Student: Which surface of the target, holo-ACP synthase from an Actinomycetota bacterium, does this nanobody cover? Here are the sequences, each numbered sequentially rather than by an antibody scheme.

Target: MDLVSVARLQHLLAVVGEPFSRKTWTTQEVTDCAGRTESLAARWAAKEATLKALGVGVDEIPMTDIEIYSQQSGAPELALSGRAAAAGRDAGLNCWSVSLSHDSGLAIAFVIGLGA

Starting nanobody: QVQLQESGGGLVQPGGSLRLSCAASGLTSSFYFLSWYRQAPGKERELVATTLLGVDWAQYADSVKGRFTISRDNAKNTVSLQMNSLKPEDTAVYYCNLERALPPEDDEYWGQGTQVTVSS

This is the structural model for those sequences.
């Protein structure tokens, strides 16, 4: 589980801009969030929680290897690719569940990785 | 645990150059601002340059723009400050600072400082 300040994310996006966002979210995630900073913040929180669950450092896995996308129902789903997928296999974690929420200027994500 | 190790300070003549380094270890899975601050005797600590780790972006204090350049060696997780055209006014203790960019936890860490002296 992880928490993120939406206001501080807005500031980081304003100050650093595209170089930060390109490293953090995929093009599809940006599209899915449709300009809503709280939705981007929740996905960032999910990516951070996933890295913690994998037990890996922030410099080992690109944040874009952890993607949160919206199902047709609107429910978020977590998918790993590249180095994140390899880390999941190495950790014996092959089933992922994610829940996102935001309220009062904070975004939160729950992420659970399960092994077979 | 996050640890910062600075190096590269010293004595140099006006117009000379020095390269400071800051090695960060023990980082969590988060974005950090890495900043260089300096403090001259009798003055308040001031921001010199800042970057966001892992991102090709930097900002500089007006007093050092065009003379100082921040750069990163990703292989060593080390950030450097190249200081050119040094002036006596650049004399200070230089500190490396690491601050988590996205709270809610306000993790901030400081190095021990390295002395830079620009003198004839």
């Amino acid at each position: 589980m992880d928490l993120v300040s939406v206001a501080r994310l807005q500031h980081l996006l304003a100050v650093v801009g595209e170089p930060f966002s390109r490293k953090t979210w995929t093009t599809q995630e940006v599209t899915d969030c449709a300009g809503r900073t709280e939705s981007l913040a929740a996905r960032w929180a999910a990516k951070e929680a996933t890295l913690k669950a994998l037990g890996v450092g922030v410099d080992e896995i690109p944040m874009t290897d952890i993607e949160i996308y919206s199902q047709q129902s609107g429910a978020p789903e977590l998918a790993l690719s590249g180095r994140a997928a390899a880390a999941g296999r190495d950790a014996g974690l092959n089933c992922w569940s994610v829940s996102l929420s935001h309220d009062s200027g904070l975004a939160i994500a729950f992420v659970i990785g399960l092994g077979a | 645990q996050v640890q910062l190790q600075e190096s590269g300070g010293g004595l140099v003549q006006p117009g000379g150059s020095l390269r400071l380094s800051c090695a960060a270890s023990g980082l969590t899975s988060s974005f950090y601002f890495l900043s260089w601050y300096r403090q001259a005797p009798g003055k308040e600590r001031e921001l010199v340059a800042t970057t966001l780790l892992g991102v090709d972006w930097a900002q500089y204090a007006d007093s050092v723009k065009g003379r100082f350049t921040i750069s990163r060696d990703n292989a060593k997780n080390t950030v450097s400050l190249q200081m050119n055209s040094l002036k006596p006014e650049d004399t200070a203790v230089y500190y490396c600072n690491l601050e988590r960019a996205l709270p809610p936890e306000d993790d901030e860490y400081w190095g021990q400082g390295t002395q830079v002296t620009v003198s004839s």

Tutor: It covers a mostly helical face, including target L12, V16, F20 and W44, beside a strand near the N-terminus. All structures and binding outcomes here are computed, not measured. Each design adds mutations to the parent, the best nanobody so far.

Student: In the binder, CDR1's S29 touches target L51, and CDR2's V55 rests on target P19 and F20. Is S29→R with V55→Y a predicted upgrade or downgrade?

Tutor: A downgrade. No reliable pose emerges, so the contacts can't explain it, though either larger side chain might crowd the interface.

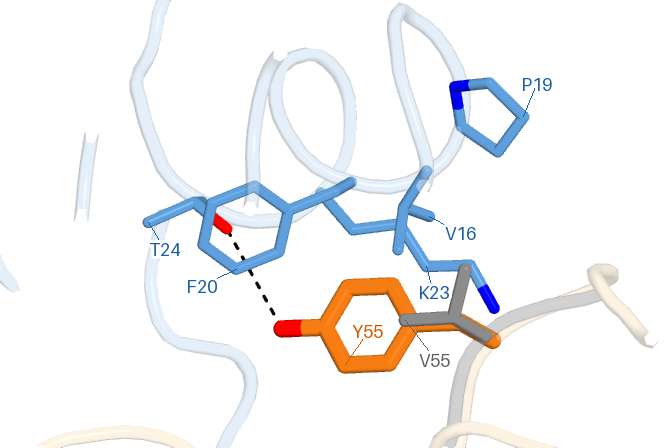
V55→Y near target P19 and F20, with the old side chain gray, the new one orange and target residues blue. In every panel, a dashed line is a polar contact in that particular model; the discussion ignores those that don't recur across predictions.

Student: Which direction does predicted binding move with S29→N alone, at that contact with target L51?

Tutor: Nowhere; it stays flat. Asparagine keeps target L51 and adds V56 and G57, while binder F31 loses target T24. A modest polar residue seems tolerable, but the parent stays.

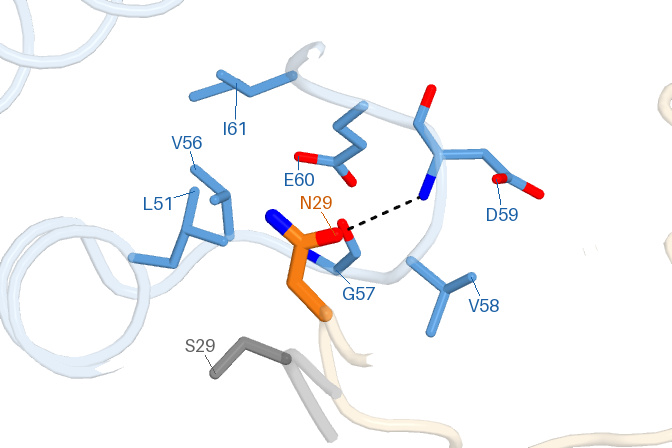
S29→N beside target L51, V56 and G57.

Student: CDR3's L102 lies against target R8, L9, L12 and W44. Is L102→I modelled as harmful or helpful?

Tutor: Neither; roughly neutral. Isoleucine keeps all those contacts except R8, suggesting the two hydrophobic shapes serve about equally.

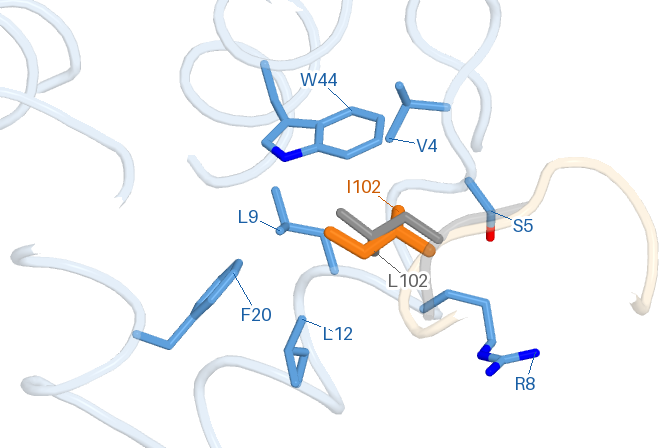
L102→I among target R8, L9, L12 and W44.

Student: Binder S30 grazes target W44, E48 and V58, while binder F31 meets target F20, T24 and M63. Does S30→I with F31→Y improve predicted recognition?

Tutor: No; recognition is about the same. Isoleucine packs against target W44, E48, L51 and M63, and tyrosine meets F20 and W44 and hydrogen-bonds to T24. Those contacts bring no clear gain, so we keep the parent.

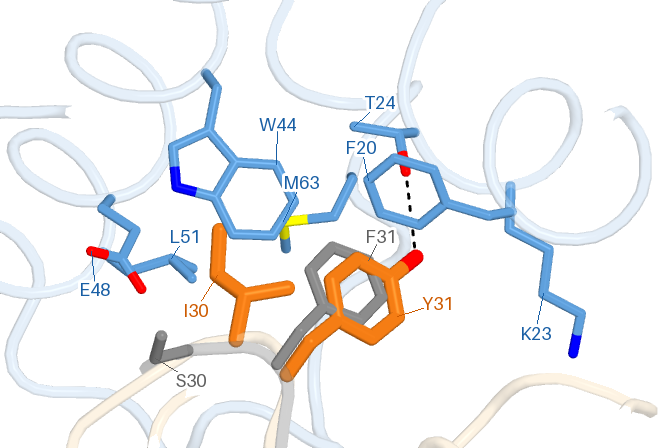
S30→I and F31→Y near target F20, T24, W44 and E48.

Student: Take the lightly engaged S30 again, and L102 on its largely hydrophobic target patch. Does S30→V with L102→K tend to improve or spoil modelled binding?

Tutor: It tends to improve it, and this becomes the parent. Valine touches target E48 and M63, with a backbone hydrogen bond to E48. Lysine forms a salt bridge with target D2 and lies along V4, W44 and E48. Its long stem and positive tip plausibly suit that hydrophobic and acidic site, though the mutations' shares are unknown.

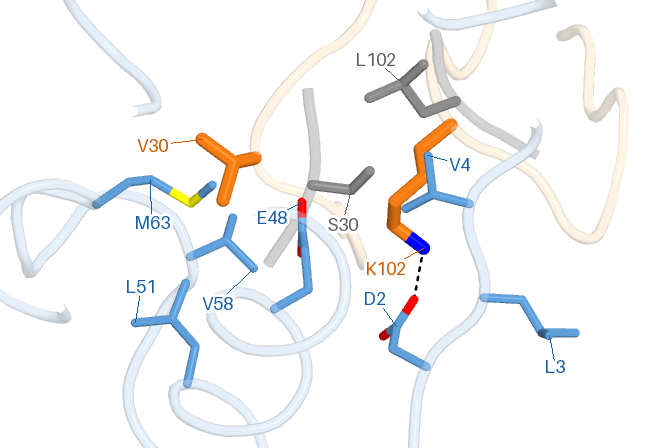
S30→V and L102→K with target D2, V4, E48 and M63.

Student: Binder F31 now contacts target F20, K23 and W44, and CDR3's E99 has a salt bridge to target R8. Going by predictions, would I regret ordering F31→I with E99→H?

Tutor: Probably; binding gets much worse. Isoleucine retains only target F20, and histidine hardly reaches R8. Losing the ring, the charge pair or both could be responsible.

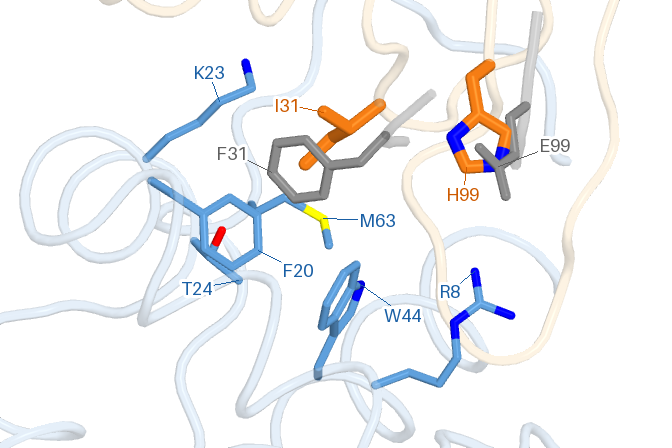
F31→I and E99→H near target R8, F20 and W44.

Student: CDR2's G54 hydrogen-bonds through its backbone to target K23, and binder K102 pairs with target D2. Is G54→E with K102→I a predicted upgrade or downgrade?

Tutor: A downgrade. Glutamate keeps the backbone bond without gaining a salt bridge. Isoleucine settles on target L9, L12 and W44, giving up D2, and CDR1 loses contacts with target E48. The missing positive charge is a likely contributor.

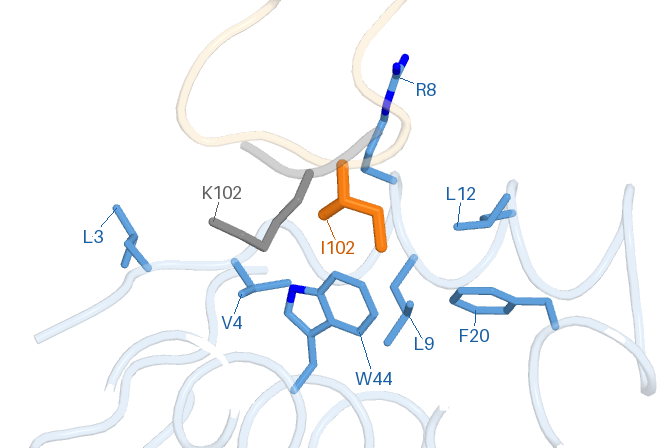
K102→I among target V4, L9, L12 and W44.

Student: CDR2's L52 sits on target L12, V16 and F20, and binder E99 pairs with target R8. Where does predicted binding move with L52→D plus E99→Y?

Tutor: Sharply downward, with no trustworthy pose. Burying aspartate against hydrophobic residues should be costly, and tyrosine cannot form a salt bridge, but we can't separate those effects.

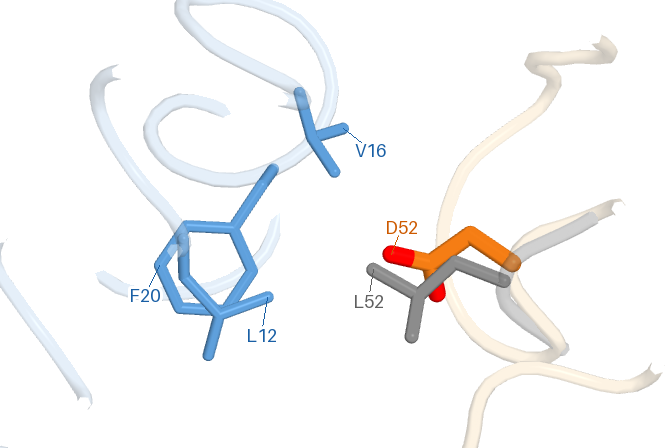
L52→D, laid onto the parent's pose, near target L12, V16 and F20.

Student: Binder S29 now hydrogen-bonds to target E48, and CDR3's P103 touches target V4 and S5. Is S29→G with P103→K modelled as harmful or helpful?

Tutor: Neither, so the parent stays. Both new residues only brush the target. However, binder R100 gains a salt bridge to target E48, and binder K102 a backbone hydrogen bond with target S5, perhaps offsetting the losses.

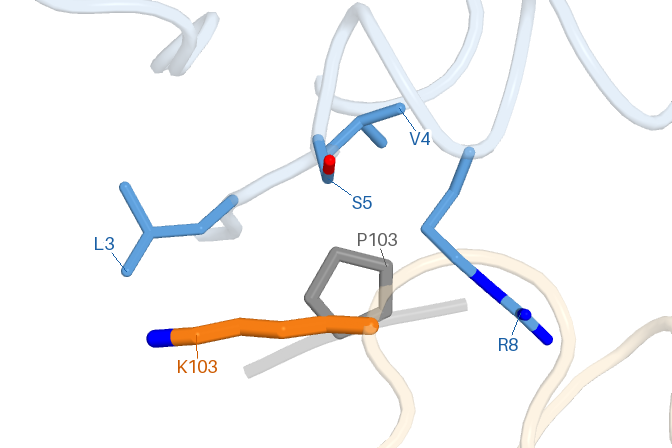
P103→K beside target L3, V4, S5 and R8.

Student: Binder F31 rests on target F20, K23 and W44, and CDR3's R100 has a backbone hydrogen bond to target R8. Does F31→Y with R100→K improve predicted recognition?

Tutor: Yes, recognition improves, and both are carried forward. Tyrosine packs against target F20, T24 and W44 and hydrogen-bonds to T24, while lysine preserves the backbone bond. The hydroxyl is a tempting explanation, but F31→Y gave no clear gain alongside S30→I, so context may matter.

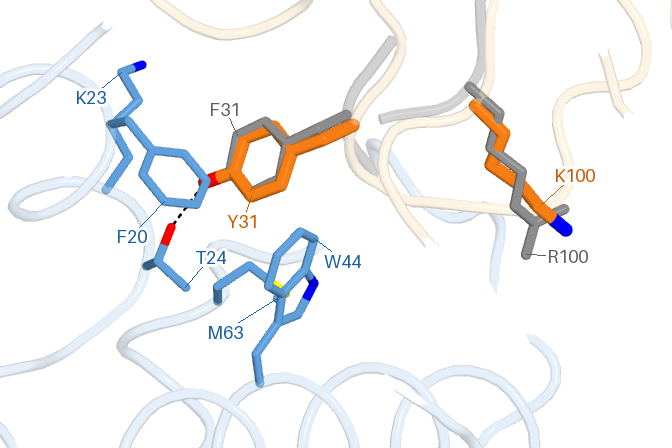
F31→Y and R100→K, with target F20, T24 and W44.

Student: CDR1's T28 only skims target E48 and V58. Does T28→M tend to improve or spoil modelled binding?

Tutor: It tends to spoil it. Methionine finds no lasting contact, and binder S29 and V30 lose their hydrogen bonds to target E48. Threonine may help position the loop.

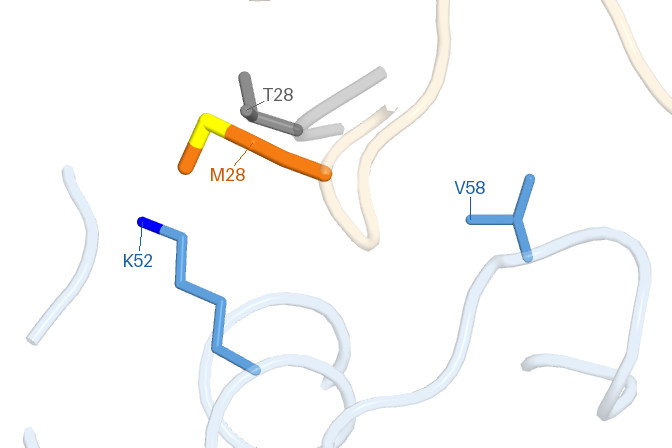
T28→M near target K52 and V58.

Student: Binder Y31 engages target F20, T24 and W44, while binder K102 pairs with target D2 and lies along V4, W44 and E48. Would I regret ordering Y31→T with K102→W, on predicted binding?

Tutor: Probably; it gets far worse. Threonine keeps just target W44, and tryptophan just V4 and W44. The T24 hydrogen bond and D2 salt bridge both vanish, and either could matter.

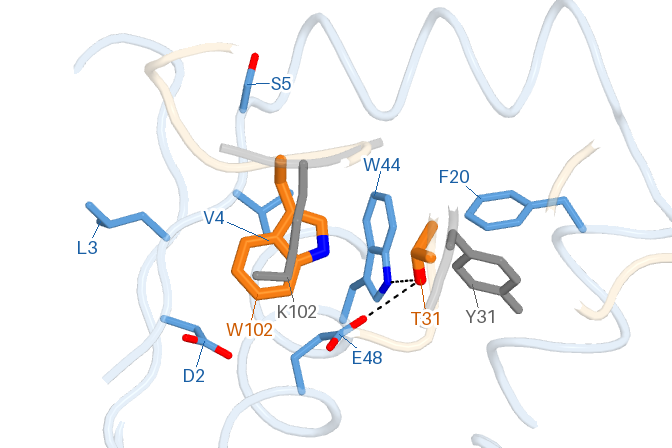
Y31→T and K102→W near target D2, V4, F20 and W44.

Student: Is S29→F, replacing the serine that hydrogen-bonds to target E48, a predicted upgrade or downgrade?

Tutor: A downgrade. The ring finds no stable partner, and binder V30 and Y31 lose contacts too. Since glycine was tolerated alongside P103→K, bulk disturbing the loop seems a likelier cause than the missing hydroxyl alone.

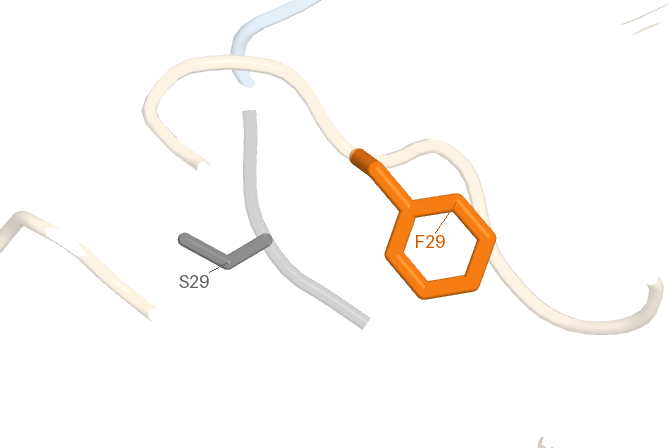
S29→F, with the old binder laid onto the new pose and no target residue near enough to draw.

Student: Binder P103 rests on target S5. Which direction does predicted binding move with P103→S?

Tutor: Upward, giving a new parent. Serine's backbone hydrogen-bonds to target R8, and binder K102 gains a backbone bond with target S5. Removing proline may let the loop settle against the strand. That S5 bond also appeared in the neutral design with P103→K and S29→G, so it may not be the whole explanation.

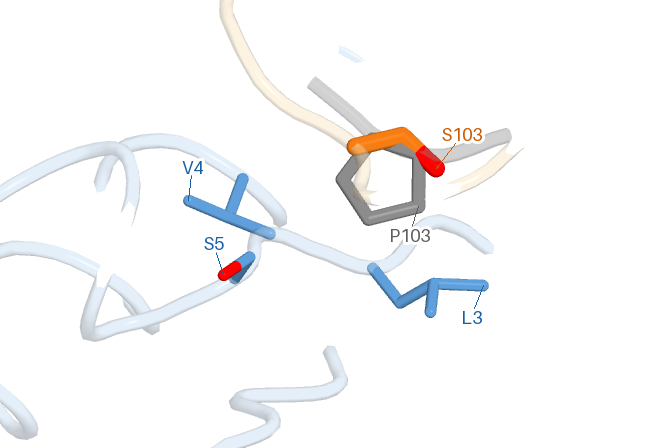
P103→S beside target L3, V4 and S5.

Student: Binder K100 bonds to target R8 through its backbone, and binder K102 now has salt bridges to target D2 and E48. Is K100→W with K102→Y modelled as harmful or helpful?

Tutor: Very harmful. Tryptophan scarcely meets target R8. Tyrosine touches W44 and hydrogen-bonds to E48, but being uncharged, it probably compensates poorly for the salt bridges.

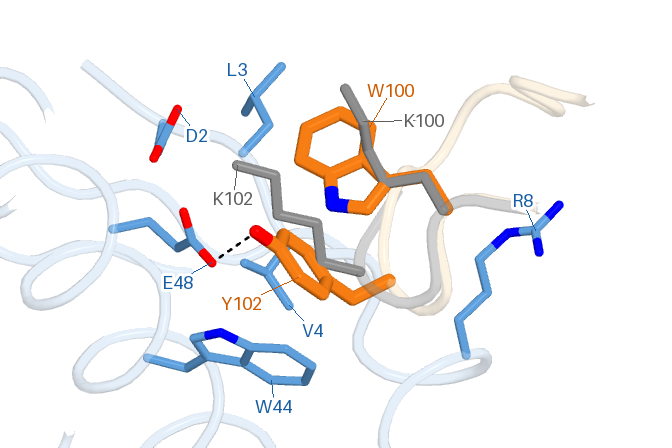
K100→W and K102→Y near target D2, R8, W44 and E48.

Student: CDR2's D56 makes only glancing contact with target P19. Does D56→V improve predicted recognition?

Tutor: No; recognition is essentially unaffected. Valine stays just as peripheral, which probably explains it. The parent keeps its aspartate.

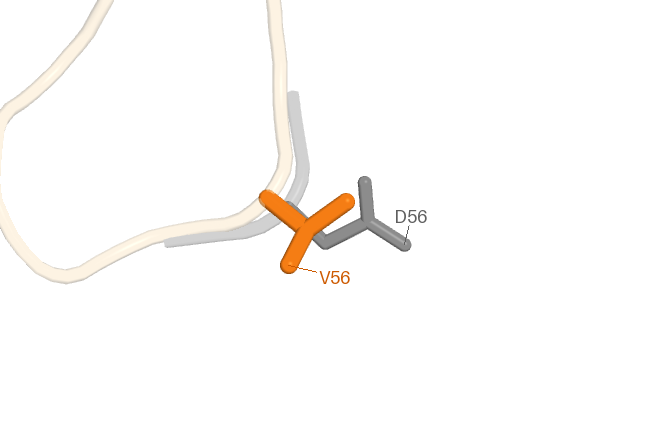
D56→V, with no target residue close enough to draw.

Student: Binder G54 has its backbone bond to target K23, and binder K102 its salt bridges to target D2 and E48. Does G54→Y with K102→Y tend to improve or spoil modelled binding?

Tutor: It spoils it badly. Binder Y54 keeps the bond and adds target D59. Binder Y102 packs widely along the strand and hydrogen-bonds to target D2. Extra packing apparently can't make up for losing the charge, the glycine's flexibility or both.

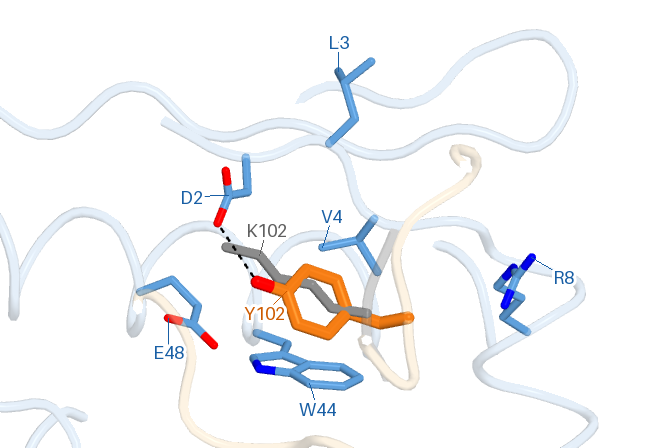
K102→Y among target D2, L3, V4, W44 and E48.

Student: Binder S29 and V30 both hydrogen-bond to target E48, and V30 also packs against E48 and M63. Do the predictions say I'd regret ordering S29→F with V30→S?

Tutor: Probably; binding gets worse. Phenylalanine now reaches target K52 and the G55–G57 stretch, and serine bonds to E48. But valine's packing goes and binder K100 loses its bond to target R8, suggesting a less favorable seating.

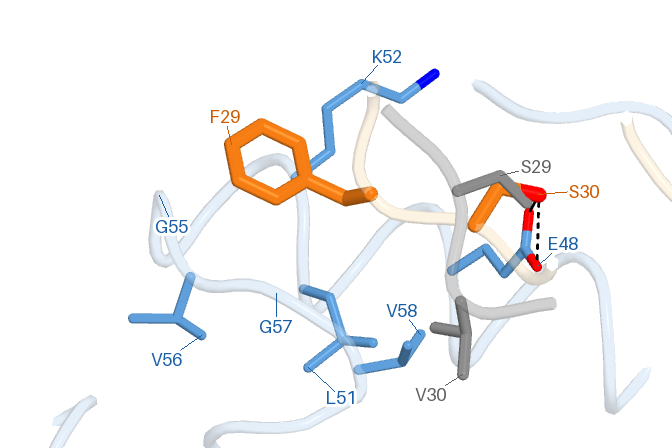
S29→F and V30→S near target E48, K52 and G55–G57.

Student: Binder V30 packs against target E48 and M63, and binder Y31 hydrogen-bonds to target T24. Is V30→S with Y31→F a predicted upgrade or downgrade?

Tutor: A downgrade. Serine adds a hydrogen bond to target E48 and phenylalanine packs broadly, but the T24 bond disappears, as does binder K102's salt bridge to E48. Those losses may outweigh the gains.

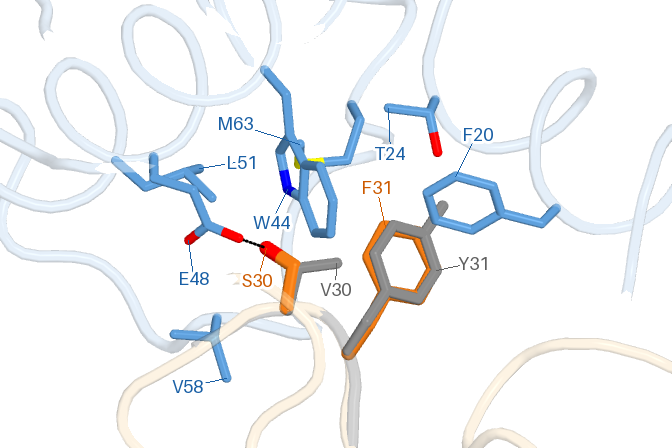
V30→S and Y31→F with target F20, T24, E48 and M63.

Student: Which design is best overall?

Tutor: The one carrying S30→V, F31→Y, R100→K, L102→K and P103→S. It is predicted to bind far better than the start, with a confidently modelled interface.

Final nanobody: QVQLQESGGGLVQPGGSLRLSCAASGLTSVYYFLSWYRQAPGKERELVATTLLGVDWAQYADSVKGRFTISRDNAKNTVSLQMNSLKPEDTAVYYCNLEKAKSPEDDEYWGQGTQVTVSS

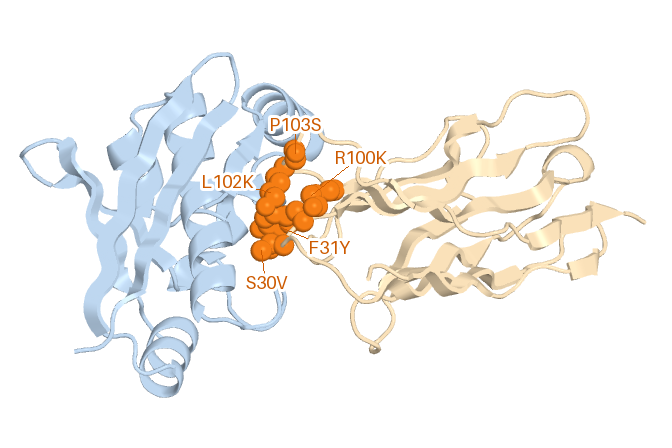
The final complex, with the target pale blue, the binder pale orange and side chains that differ from the start as orange spheres.

Student: So what does this target want from a binder?

Tutor: The predictions favor hydrophobic cover for target L12, V15, V16, P19 and F20, supplied by binder F33, L52, V55 and W57. In CDR1 they favor a small residue at 29, valine at 30 against target E48 and M63, and an aromatic at 31, here a tyrosine bonded to target T24. In CDR3 they favor E99 opposite target R8, K102 reaching target D2 and E48, and K100 and S103 offering their backbones to R8.

They disfavor methionine at binder position 28 and phenylalanine at 29. Designs that lose the ring at 31, the acid at 99, the lysine at 102 or the glycine at 54, or that put a charge at 52, also fare worse in the predictions, though those mutations always come in pairs, so individual blame is uncertain.